# Substitutions in a minibinder against RidA

The target is the enamine deaminase RidA from Bradyrhizobium.

Target sequence: MVKRILPYEGLLHEVVEHAGVLYIGGIVPEDTSQDMSGQANDVLGQLSRLLDTLGSDMANVLQVTIFMTDLSEKAAFNAAWKAHFAGAHLPARAAVGVADLGPDVKLEMTAIAARVGAA

Starting binder: HLSEEEREREERLLRRIRELAEEFEELLEEVKEAKARGGDLSEFRERLEELKKKKEEVAEPYSSAPRRVRARGRAWMAEIYIVAEEIEELLQ

Backbone model:
């Protein structure tokens, strides 16, 4: 069945699981005073910790979508990105430019991951 | 920016969430141990319901908290929901 984890503001759940697949809502940086590299490490670290709690890990990430307010900073994002994934475990990915993500937010990220041991 | 009162309120919320996650983990371990020994599970339902009330008490302020607070507490909150469901399943 569908499991809905961690309701937020009556508008969504931060995680939905179905058939061993985890659908993770948008993650934004905790500390928006940082540059793209810092904000990227912030959101990727948040993803890693959340996956660990959910019975998954970065090696089981299937798909990531990244929204950025300034695609000229994509190289800085990519450097942080490579530090968080082994090359054999790189997921499907899209990075998309958007007009605004709120004050000082440079990126927001969503992810889909497989739970470890799901058959 | 945050006032000192707001920071203290946020730190208290995060501490309550972390401690509640620990309480759920402890209950889960007790239930698992009792079940493995074929023991009586009847007392655990009431204890689970007590922790679920605490979950409700933190869930609303967490849901309304700023994103920086939610980022810090997200894994603990997710753990609370997951462990609560696991205990429910074990008690059925």
């Amino acid at each position: 069945m569908v499991k809905r984890i961690l309701p937020y503001e009556g508008l969504l759940h931060e995680v939905v699981e179905h058939a061993g697949v985890l659908y993770i809502g948008g993650i934004v940086p905790e500390d928006t005073s940082q540059d793209m590299s810092g904000q990227a490490n912030d959101v990727l670290g948040q993803l890693s910790r959340l996956l660990d709690t959910l019975g998954s890990d970065m090696a089981n990430v299937l798909q990531v979508t990244i929204f950025m307010t300034d695609l000229s900073e994509k190289a800085a994002f990519n450097a942080a990105w490579k530090a968080h994934f082994a090359g054999a475990h790189l997921p499907a990915r899209a990075a998309v430019g958007v007009a605004d993500l709120g004050p000082d937010v440079k990126l927001e990220m969503t992810a889909i991951a497989a739970r470890v041991g799901a058959a | 920016h945050l006032s000192e009162e707001e920071r203290e309120r946020e730190e208290r919320l995060l501490r309550r969430i972390r401690e509640l996650a620990e309480e759920f983990e402890e209950l889960l371990e007790e239930v698992k141990e009792a079940k493995a020994r074929g023991g009586d599970l009847s007392e655990f339902r009431e204890r689970l319901e007590e922790l679920k009330k605490k979950k409700e008490e933190v869930a609303e302020p967490y849901s309304s908290a700023p994103r920086r607070v939610r980022a810090r507490g997200r894994a603990w909150m997710a753990e609370i929901y997951i462990v609560a469901e696991e205990i429910e399943e074990l008690l059925q």

All structures and changes in binding described here are computed predictions, not measurements.

## R68N

Q: Might the R68N mutant be expected to bind the target more poorly?

A: No; binding should be similar, so the starting design remains the parent. Arg68, in the binder's third helix, lies against the target's loop residue Glu30, and the neutral asparagine does too. A positive charge seems unnecessary here.

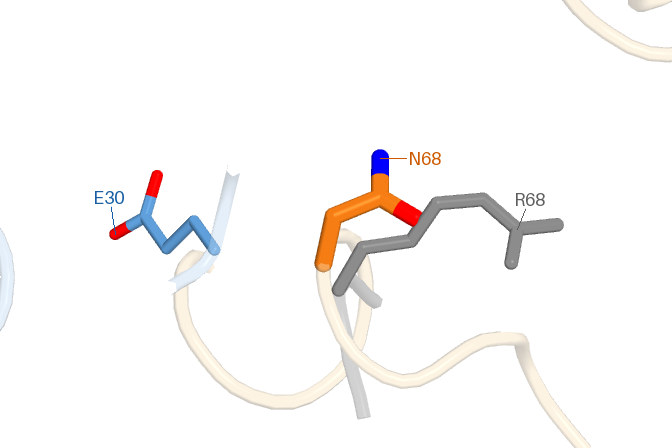
R68N beside target Glu30, with the old side chain gray, the new one orange and target residues blue. Each close-up shows one of several predicted models, with close polar atoms joined by dashes; the text goes by what most predictions agree on, which may be fewer bonds.

## S63T

Q: What happens to affinity for the target when S63T is introduced?

A: Predicted affinity holds steady, and the parent stays. Ser63, in the second helix, hydrogen-bonds to the backbone of target Glu9. Threonine, with its extra methyl, rests against target Tyr8 instead, apparently an even trade.

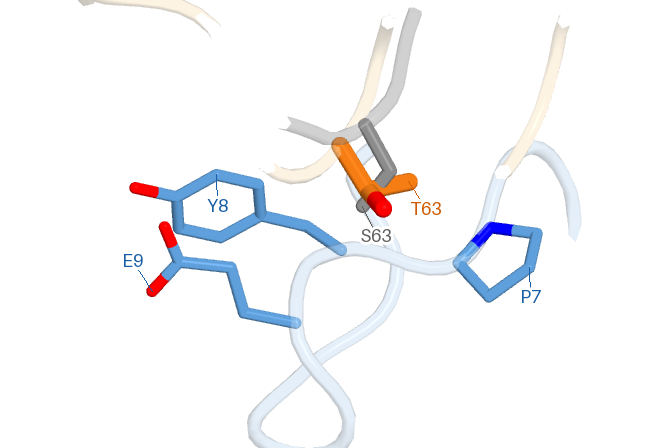
S63T with target Pro7, Tyr8 and Glu9.

## A71L

Q: How does A71L alter the way the binder recognises the target?

A: Recognition is predicted to worsen, and leucine is dropped. Ala71, in the third helix, sits against target Glu30. The mutant cannot be placed reliably on the target, so the cause is uncertain, but a bulky hydrophobic group may fit badly beside this acidic loop residue.

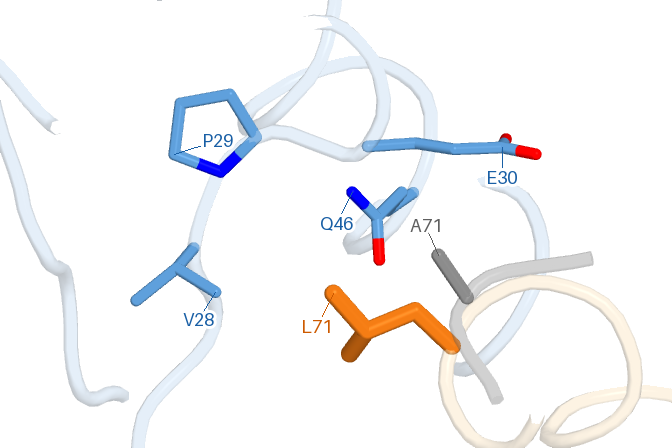
A71L with target Val28, Pro29, Glu30 and Gln46.

## R74Y

Q: How would R74Y change the binder's engagement with the target?

A: It weakens predicted engagement, so arginine stays. From the third helix, Arg74 forms a salt bridge with target Glu14, hydrogen-bonds to Gln46 and touches Leu50. No dependable bound structure emerges for the mutant, but tyrosine cannot supply the charge pair, which is a likely cost.

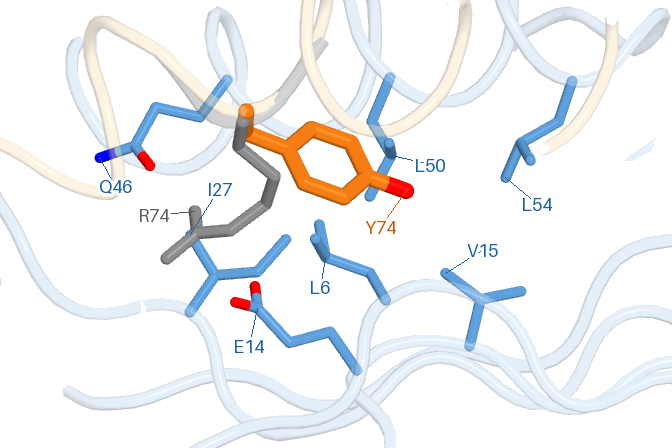
R74Y laid onto the parent's pose, with target Leu6, Glu14, Val15, Ile27, Gln46, Leu50 and Leu54.

## Y81H

Q: Might Y81H be expected to loosen binding?

A: No; binding should be about the same, and the parent is retained. Tyr81, in the third helix, covers target Leu6 and Pro7, while histidine's smaller ring meets neighbouring Ile5. Either ring seems to serve, even though binder Ser63 and Ile82 give up their contacts with target Glu9 and Thr53, respectively.

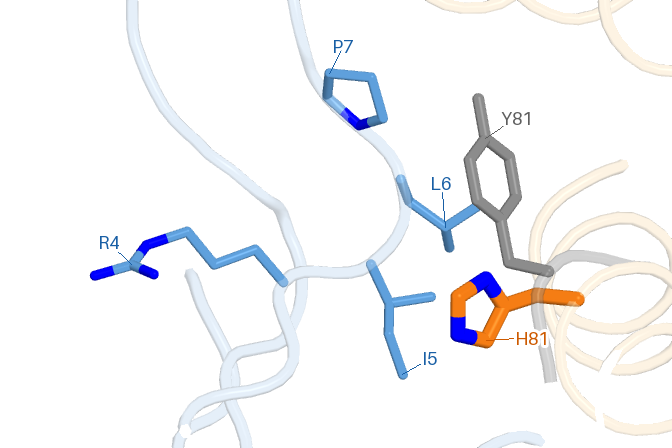
Y81H with target Arg4, Ile5, Leu6 and Pro7.

## A75D

Q: What happens to affinity when A75D enters the binder?

A: Computed affinity changes little, so alanine stays. Ala75, in the third helix, only grazes Arg49 and Thr53 on a target helix. Aspartate forms a salt bridge with Arg49, while binder Arg68 leaves target Glu30. The new charge pair may merely repay the cost of stripping water from both partners.

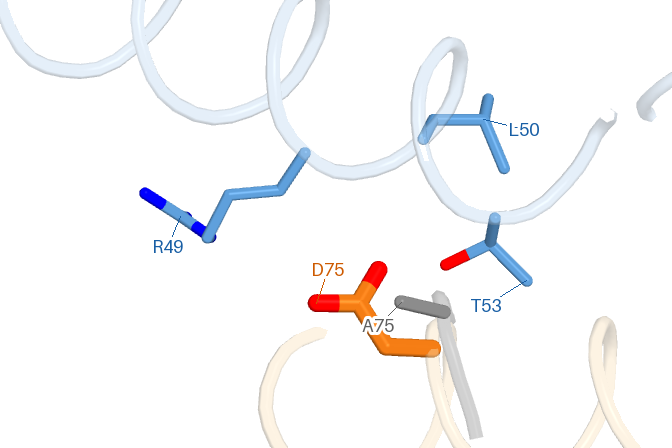
A75D with target Arg49, Leu50 and Thr53.

## E85Y

Q: How does E85Y alter recognition of the target?

A: Predicted recognition improves, and this mutant becomes the parent. Glu85, late in the third helix, lies against Lys3 on a target strand without forming a salt bridge. Tyrosine keeps that contact and adds a hydrogen bond to the backbone of target Arg4. Its ring probably suits the lysine's hydrocarbon stem while reaching the strand's backbone. Nearby, binder Tyr81 gains contact with target Ile5.

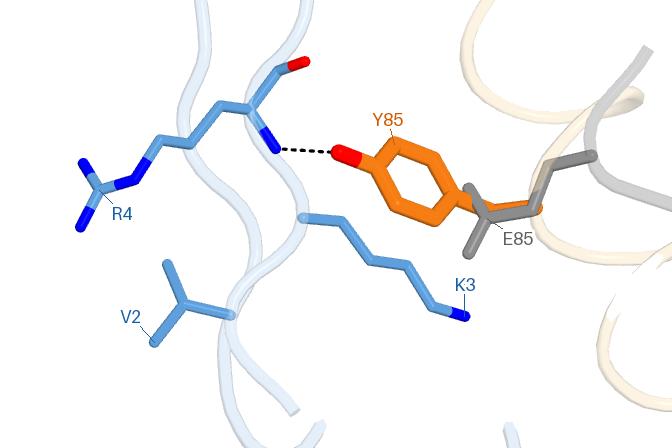
E85Y with target Val2, Lys3 and Arg4.

## A59Y

Q: How would A59Y change engagement with the target?

A: It greatly strengthens predicted engagement, and joins E85Y in the parent. Ala59, in the second helix, makes no lasting target contact. Tyrosine reaches the target's loop, settling on Leu6 and Pro7 and hydrogen-bonding to the Pro7 backbone. Covering nonpolar surface while satisfying a polar group plausibly explains the gain. Binder Ala75 also acquires a backbone hydrogen bond to target Thr53.

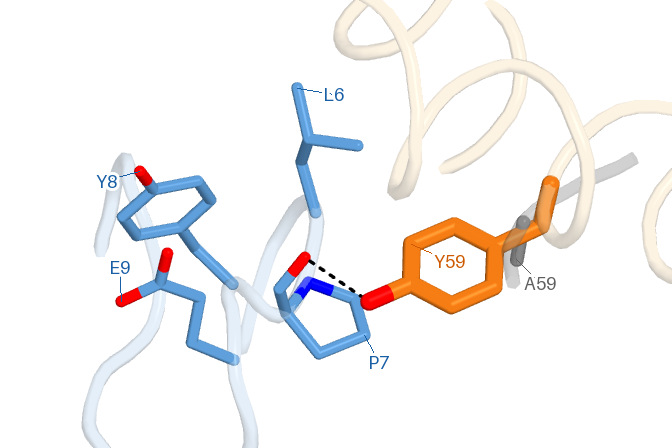
A59Y with target Leu6, Pro7, Tyr8 and Glu9.

## A75N/I82V/Y85N

Q: Might the A75N/I82V/Y85N mutant be expected to bind more poorly?

A: Yes, much poorer binding is expected, and none of these third-helix substitutions is kept. Asn75 retains target Arg49 but loses Thr53. Ile82 touches target Ile5, Leu54 and Arg115, whereas valine reaches only Ile5. Asn85 gives up tyrosine's hold on target Lys3 and Arg4. All three lose contacts, so this mutant alone cannot apportion the blame.

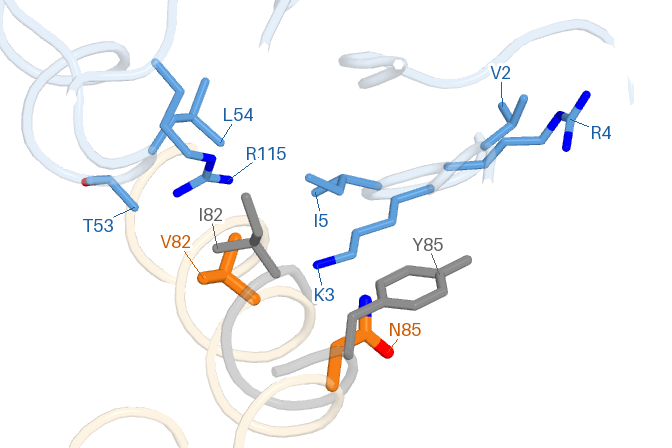
I82V and Y85N with target Val2, Lys3, Arg4, Ile5, Thr53, Leu54 and Arg115.

## I82V

Q: What happens to affinity when I82V is introduced by itself?

A: Predicted affinity falls, and isoleucine stays. Valine again keeps target Ile5 but loses Leu54 and Arg115, and binder Glu86 loses its salt bridge with Arg115. Isoleucine's extra carbon seems necessary to span this patch. The drop is smaller than in the triple mutant, suggesting that one or both asparagines also did harm.

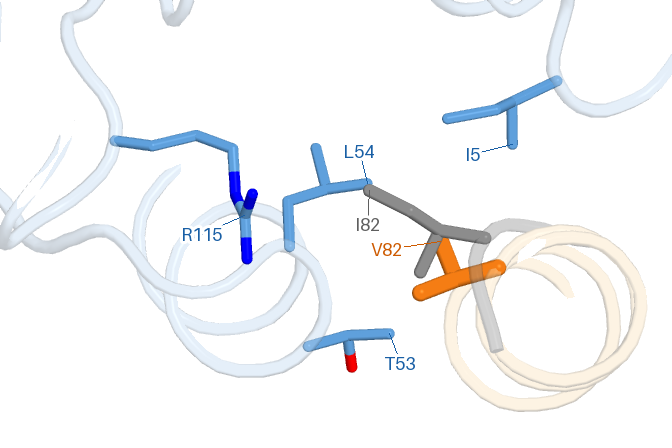
I82V with target Ile5, Thr53, Leu54 and Arg115.

## Y85K

Q: How does Y85K alter the way the binder recognises the target?

A: Recognition worsens sharply in the prediction, so tyrosine remains. Lysine keeps neither the contact with target Lys3 nor the hydrogen bond to Arg4. It lacks a flat ring and may be repelled by this basic strand. Further along the helix, binder Arg74 loses its hydrogen bond to target Gln46.

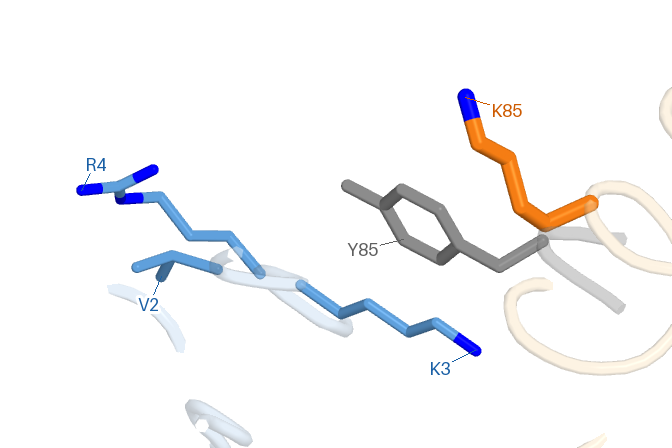
Y85K with target Val2, Lys3 and Arg4.

## R67M/M77L/Y85E

Q: How would R67M/M77L/Y85E change the binder's engagement?

A: It weakens predicted engagement greatly, and the parent stands. In the third helix, Met67 touches target Val28 as arginine did, and Leu77 takes over methionine's contact with target Leu6. Glu85, however, has no stable partner. Losing tyrosine is the likeliest cause, given the earlier benefit of E85Y, though the other substitutions may contribute.

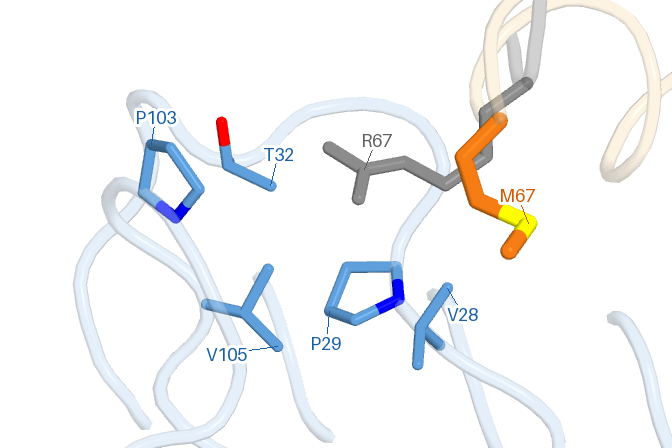
R67M with target Val28, Pro29, Thr32, Pro103 and Val105.

## Y62S/A71M/M77R

Q: Might Y62S/A71M/M77R be expected to weaken binding?

A: Yes, far weaker binding is expected, and the mutant is set aside. Tyr62, in the second helix, rests on target Leu6, a contact that serine loses. Arg77 still touches Leu6 but brings a charge to that nonpolar side chain. Met71 stays against target Glu30, adding bulk where leucine fared poorly. Any of these could be responsible.

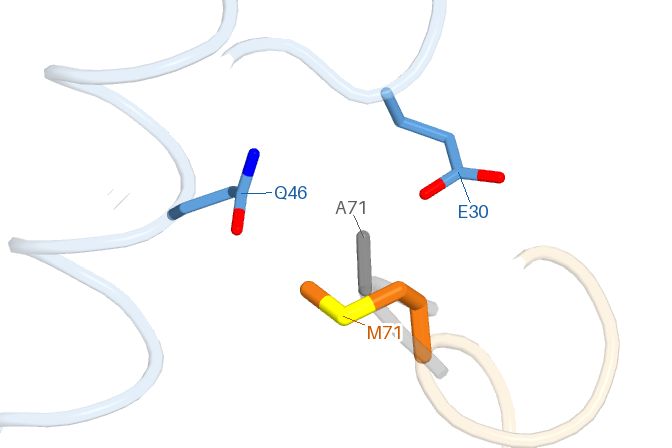
A71M with target Glu30 and Gln46.

## Y59G

Q: What happens to affinity when Y59G is introduced?

A: Predicted affinity falls steeply, so Tyr59 is kept. Glycine loses both the packing on target Leu6 and Pro7 and the backbone hydrogen bond, and may also destabilise the helix. This mirrors A59Y and supports tyrosine's role as an anchor.

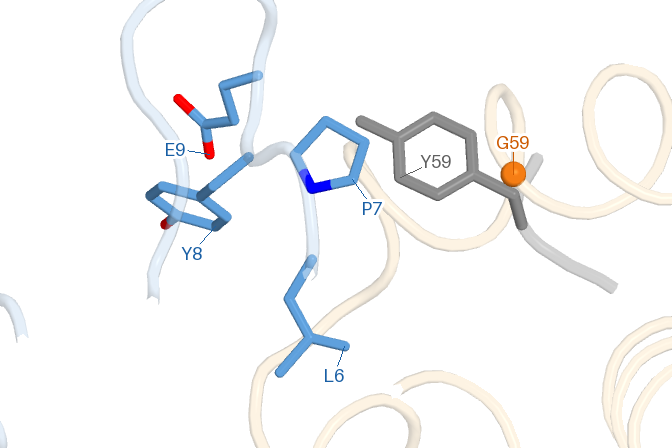
Y59G with target Leu6, Pro7, Tyr8 and Glu9.

## R68Y/A71H/A75K

Q: How does R68Y/A71H/A75K alter recognition?

A: Computed recognition becomes much worse, and the parent is unchanged. Tyr68, like arginine, only brushes target Glu30, while His71 gains hydrogen bonds to Glu30 and Gln46. Lys75 keeps target Thr53 in reach but loses the backbone hydrogen bond and the contact with like-charged Arg49.

Meanwhile, binder Tyr59 and Tyr81 both leave target Leu6, and Tyr59 loses its hydrogen bond to Pro7. The larger side chains may together shift the binder, costing more than the new hydrogen bonds earn.

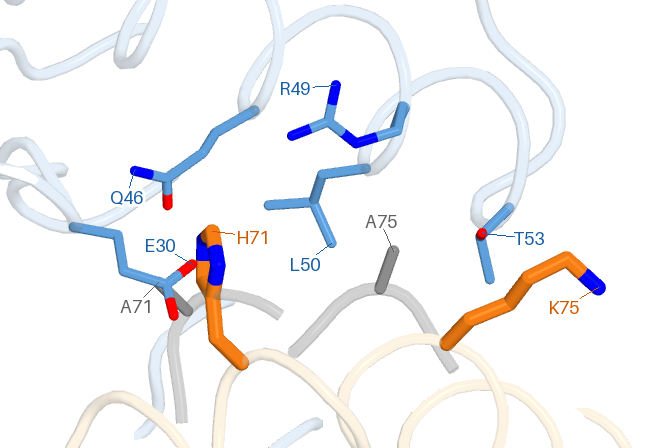
A71H and A75K with target Glu30, Gln46, Arg49, Leu50 and Thr53.

## E25K/E79L/E86D

Q: How would E25K/E79L/E86D change engagement with the target?

A: It strengthens predicted engagement, and all three substitutions pass into the parent. Position 25, in the first helix, has no regular target contact before or after. In the third helix, Glu79 touches target Thr53, and leucine extends this to Leu54, a more natural partner for a hydrophobic side chain. Asp86 keeps glutamate's salt bridge with target Arg115 and adds another with Lys3. Both interface changes look helpful, but neither is tested alone.

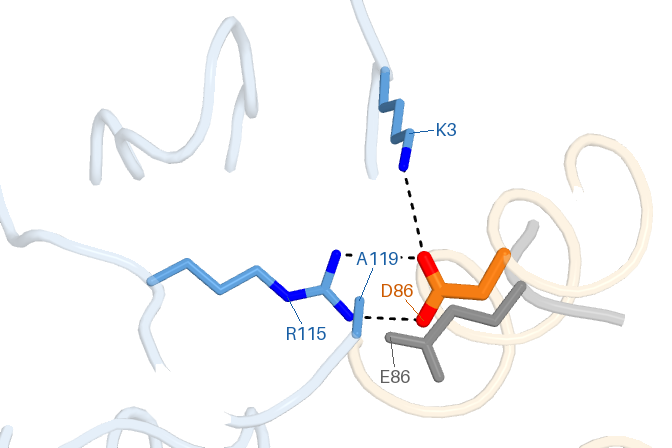
E86D with target Lys3, Arg115 and Ala119.

## R67K/Y85A/E89R

Q: Might the R67K/Y85A/E89R mutant be expected to bind more poorly?

A: Yes, poorer binding is expected, and the parent is kept. Lys67 trades contact with target Val28 for a hydrogen bond to the Pro29 backbone. Ala85 still touches target Lys3 but loses Met1 and the hydrogen bond to Arg4. Near the binder's end, Glu89 touches target Met1 and pairs with Lys3, whereas arginine puts a like charge beside that lysine. The missing ring and the repulsion probably both contribute.

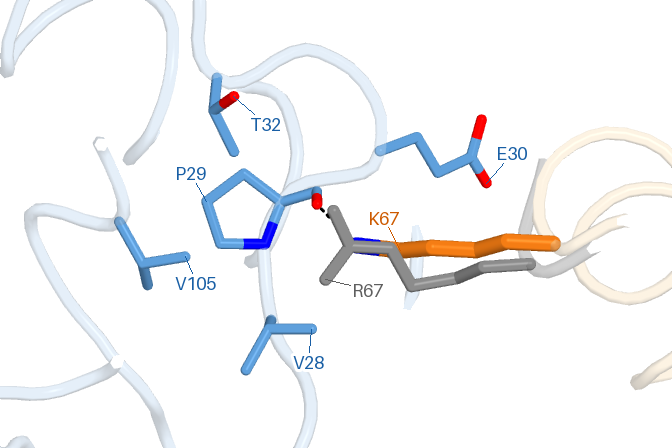
R67K with target Val28, Pro29, Glu30, Thr32 and Val105.

## What the predictions favor for RidA

The best design carries E25K/A59Y/E79L/E85Y/E86D. It is predicted to bind far better than the starting design, with a confidently modelled interface.

Final binder: HLSEEEREREERLLRRIRELAEEFKELLEEVKEAKARGGDLSEFRERLEELKKKKEEVYEPYSSAPRRVRARGRAWMALIYIVAYDIEELLQ

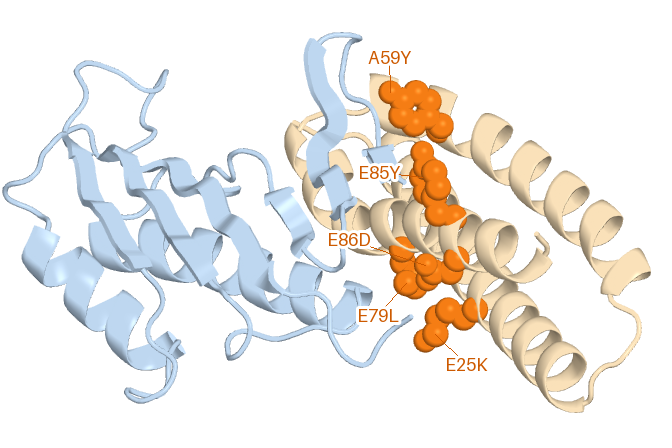
The final complex, with the target pale blue, the binder pale orange and side chains that differ from the start as orange spheres.

The predictions favor tyrosines at binder positions 59 and 85, where each combines packing with a hydrogen bond to the backbone of the target's N-terminal stretch. Binder Tyr62, Met77 and Tyr81 add cover around target Leu6, although histidine is tolerated at 81. Position 82 prefers isoleucine to valine against target Ile5, and leucine at 79 appears to suit target Thr53 and Leu54.

Among charges, the models favor binder Arg74 facing target Glu14 and, less certainly, acidic residues at 86 and 89 facing target Lys3 and Arg115. Binder positions 63, 68 and 75 accept threonine, asparagine and aspartate without benefit. The predictions argue against enlarging Ala71, replacing Arg74, removing either anchoring tyrosine, or placing positive charge beside target Lys3.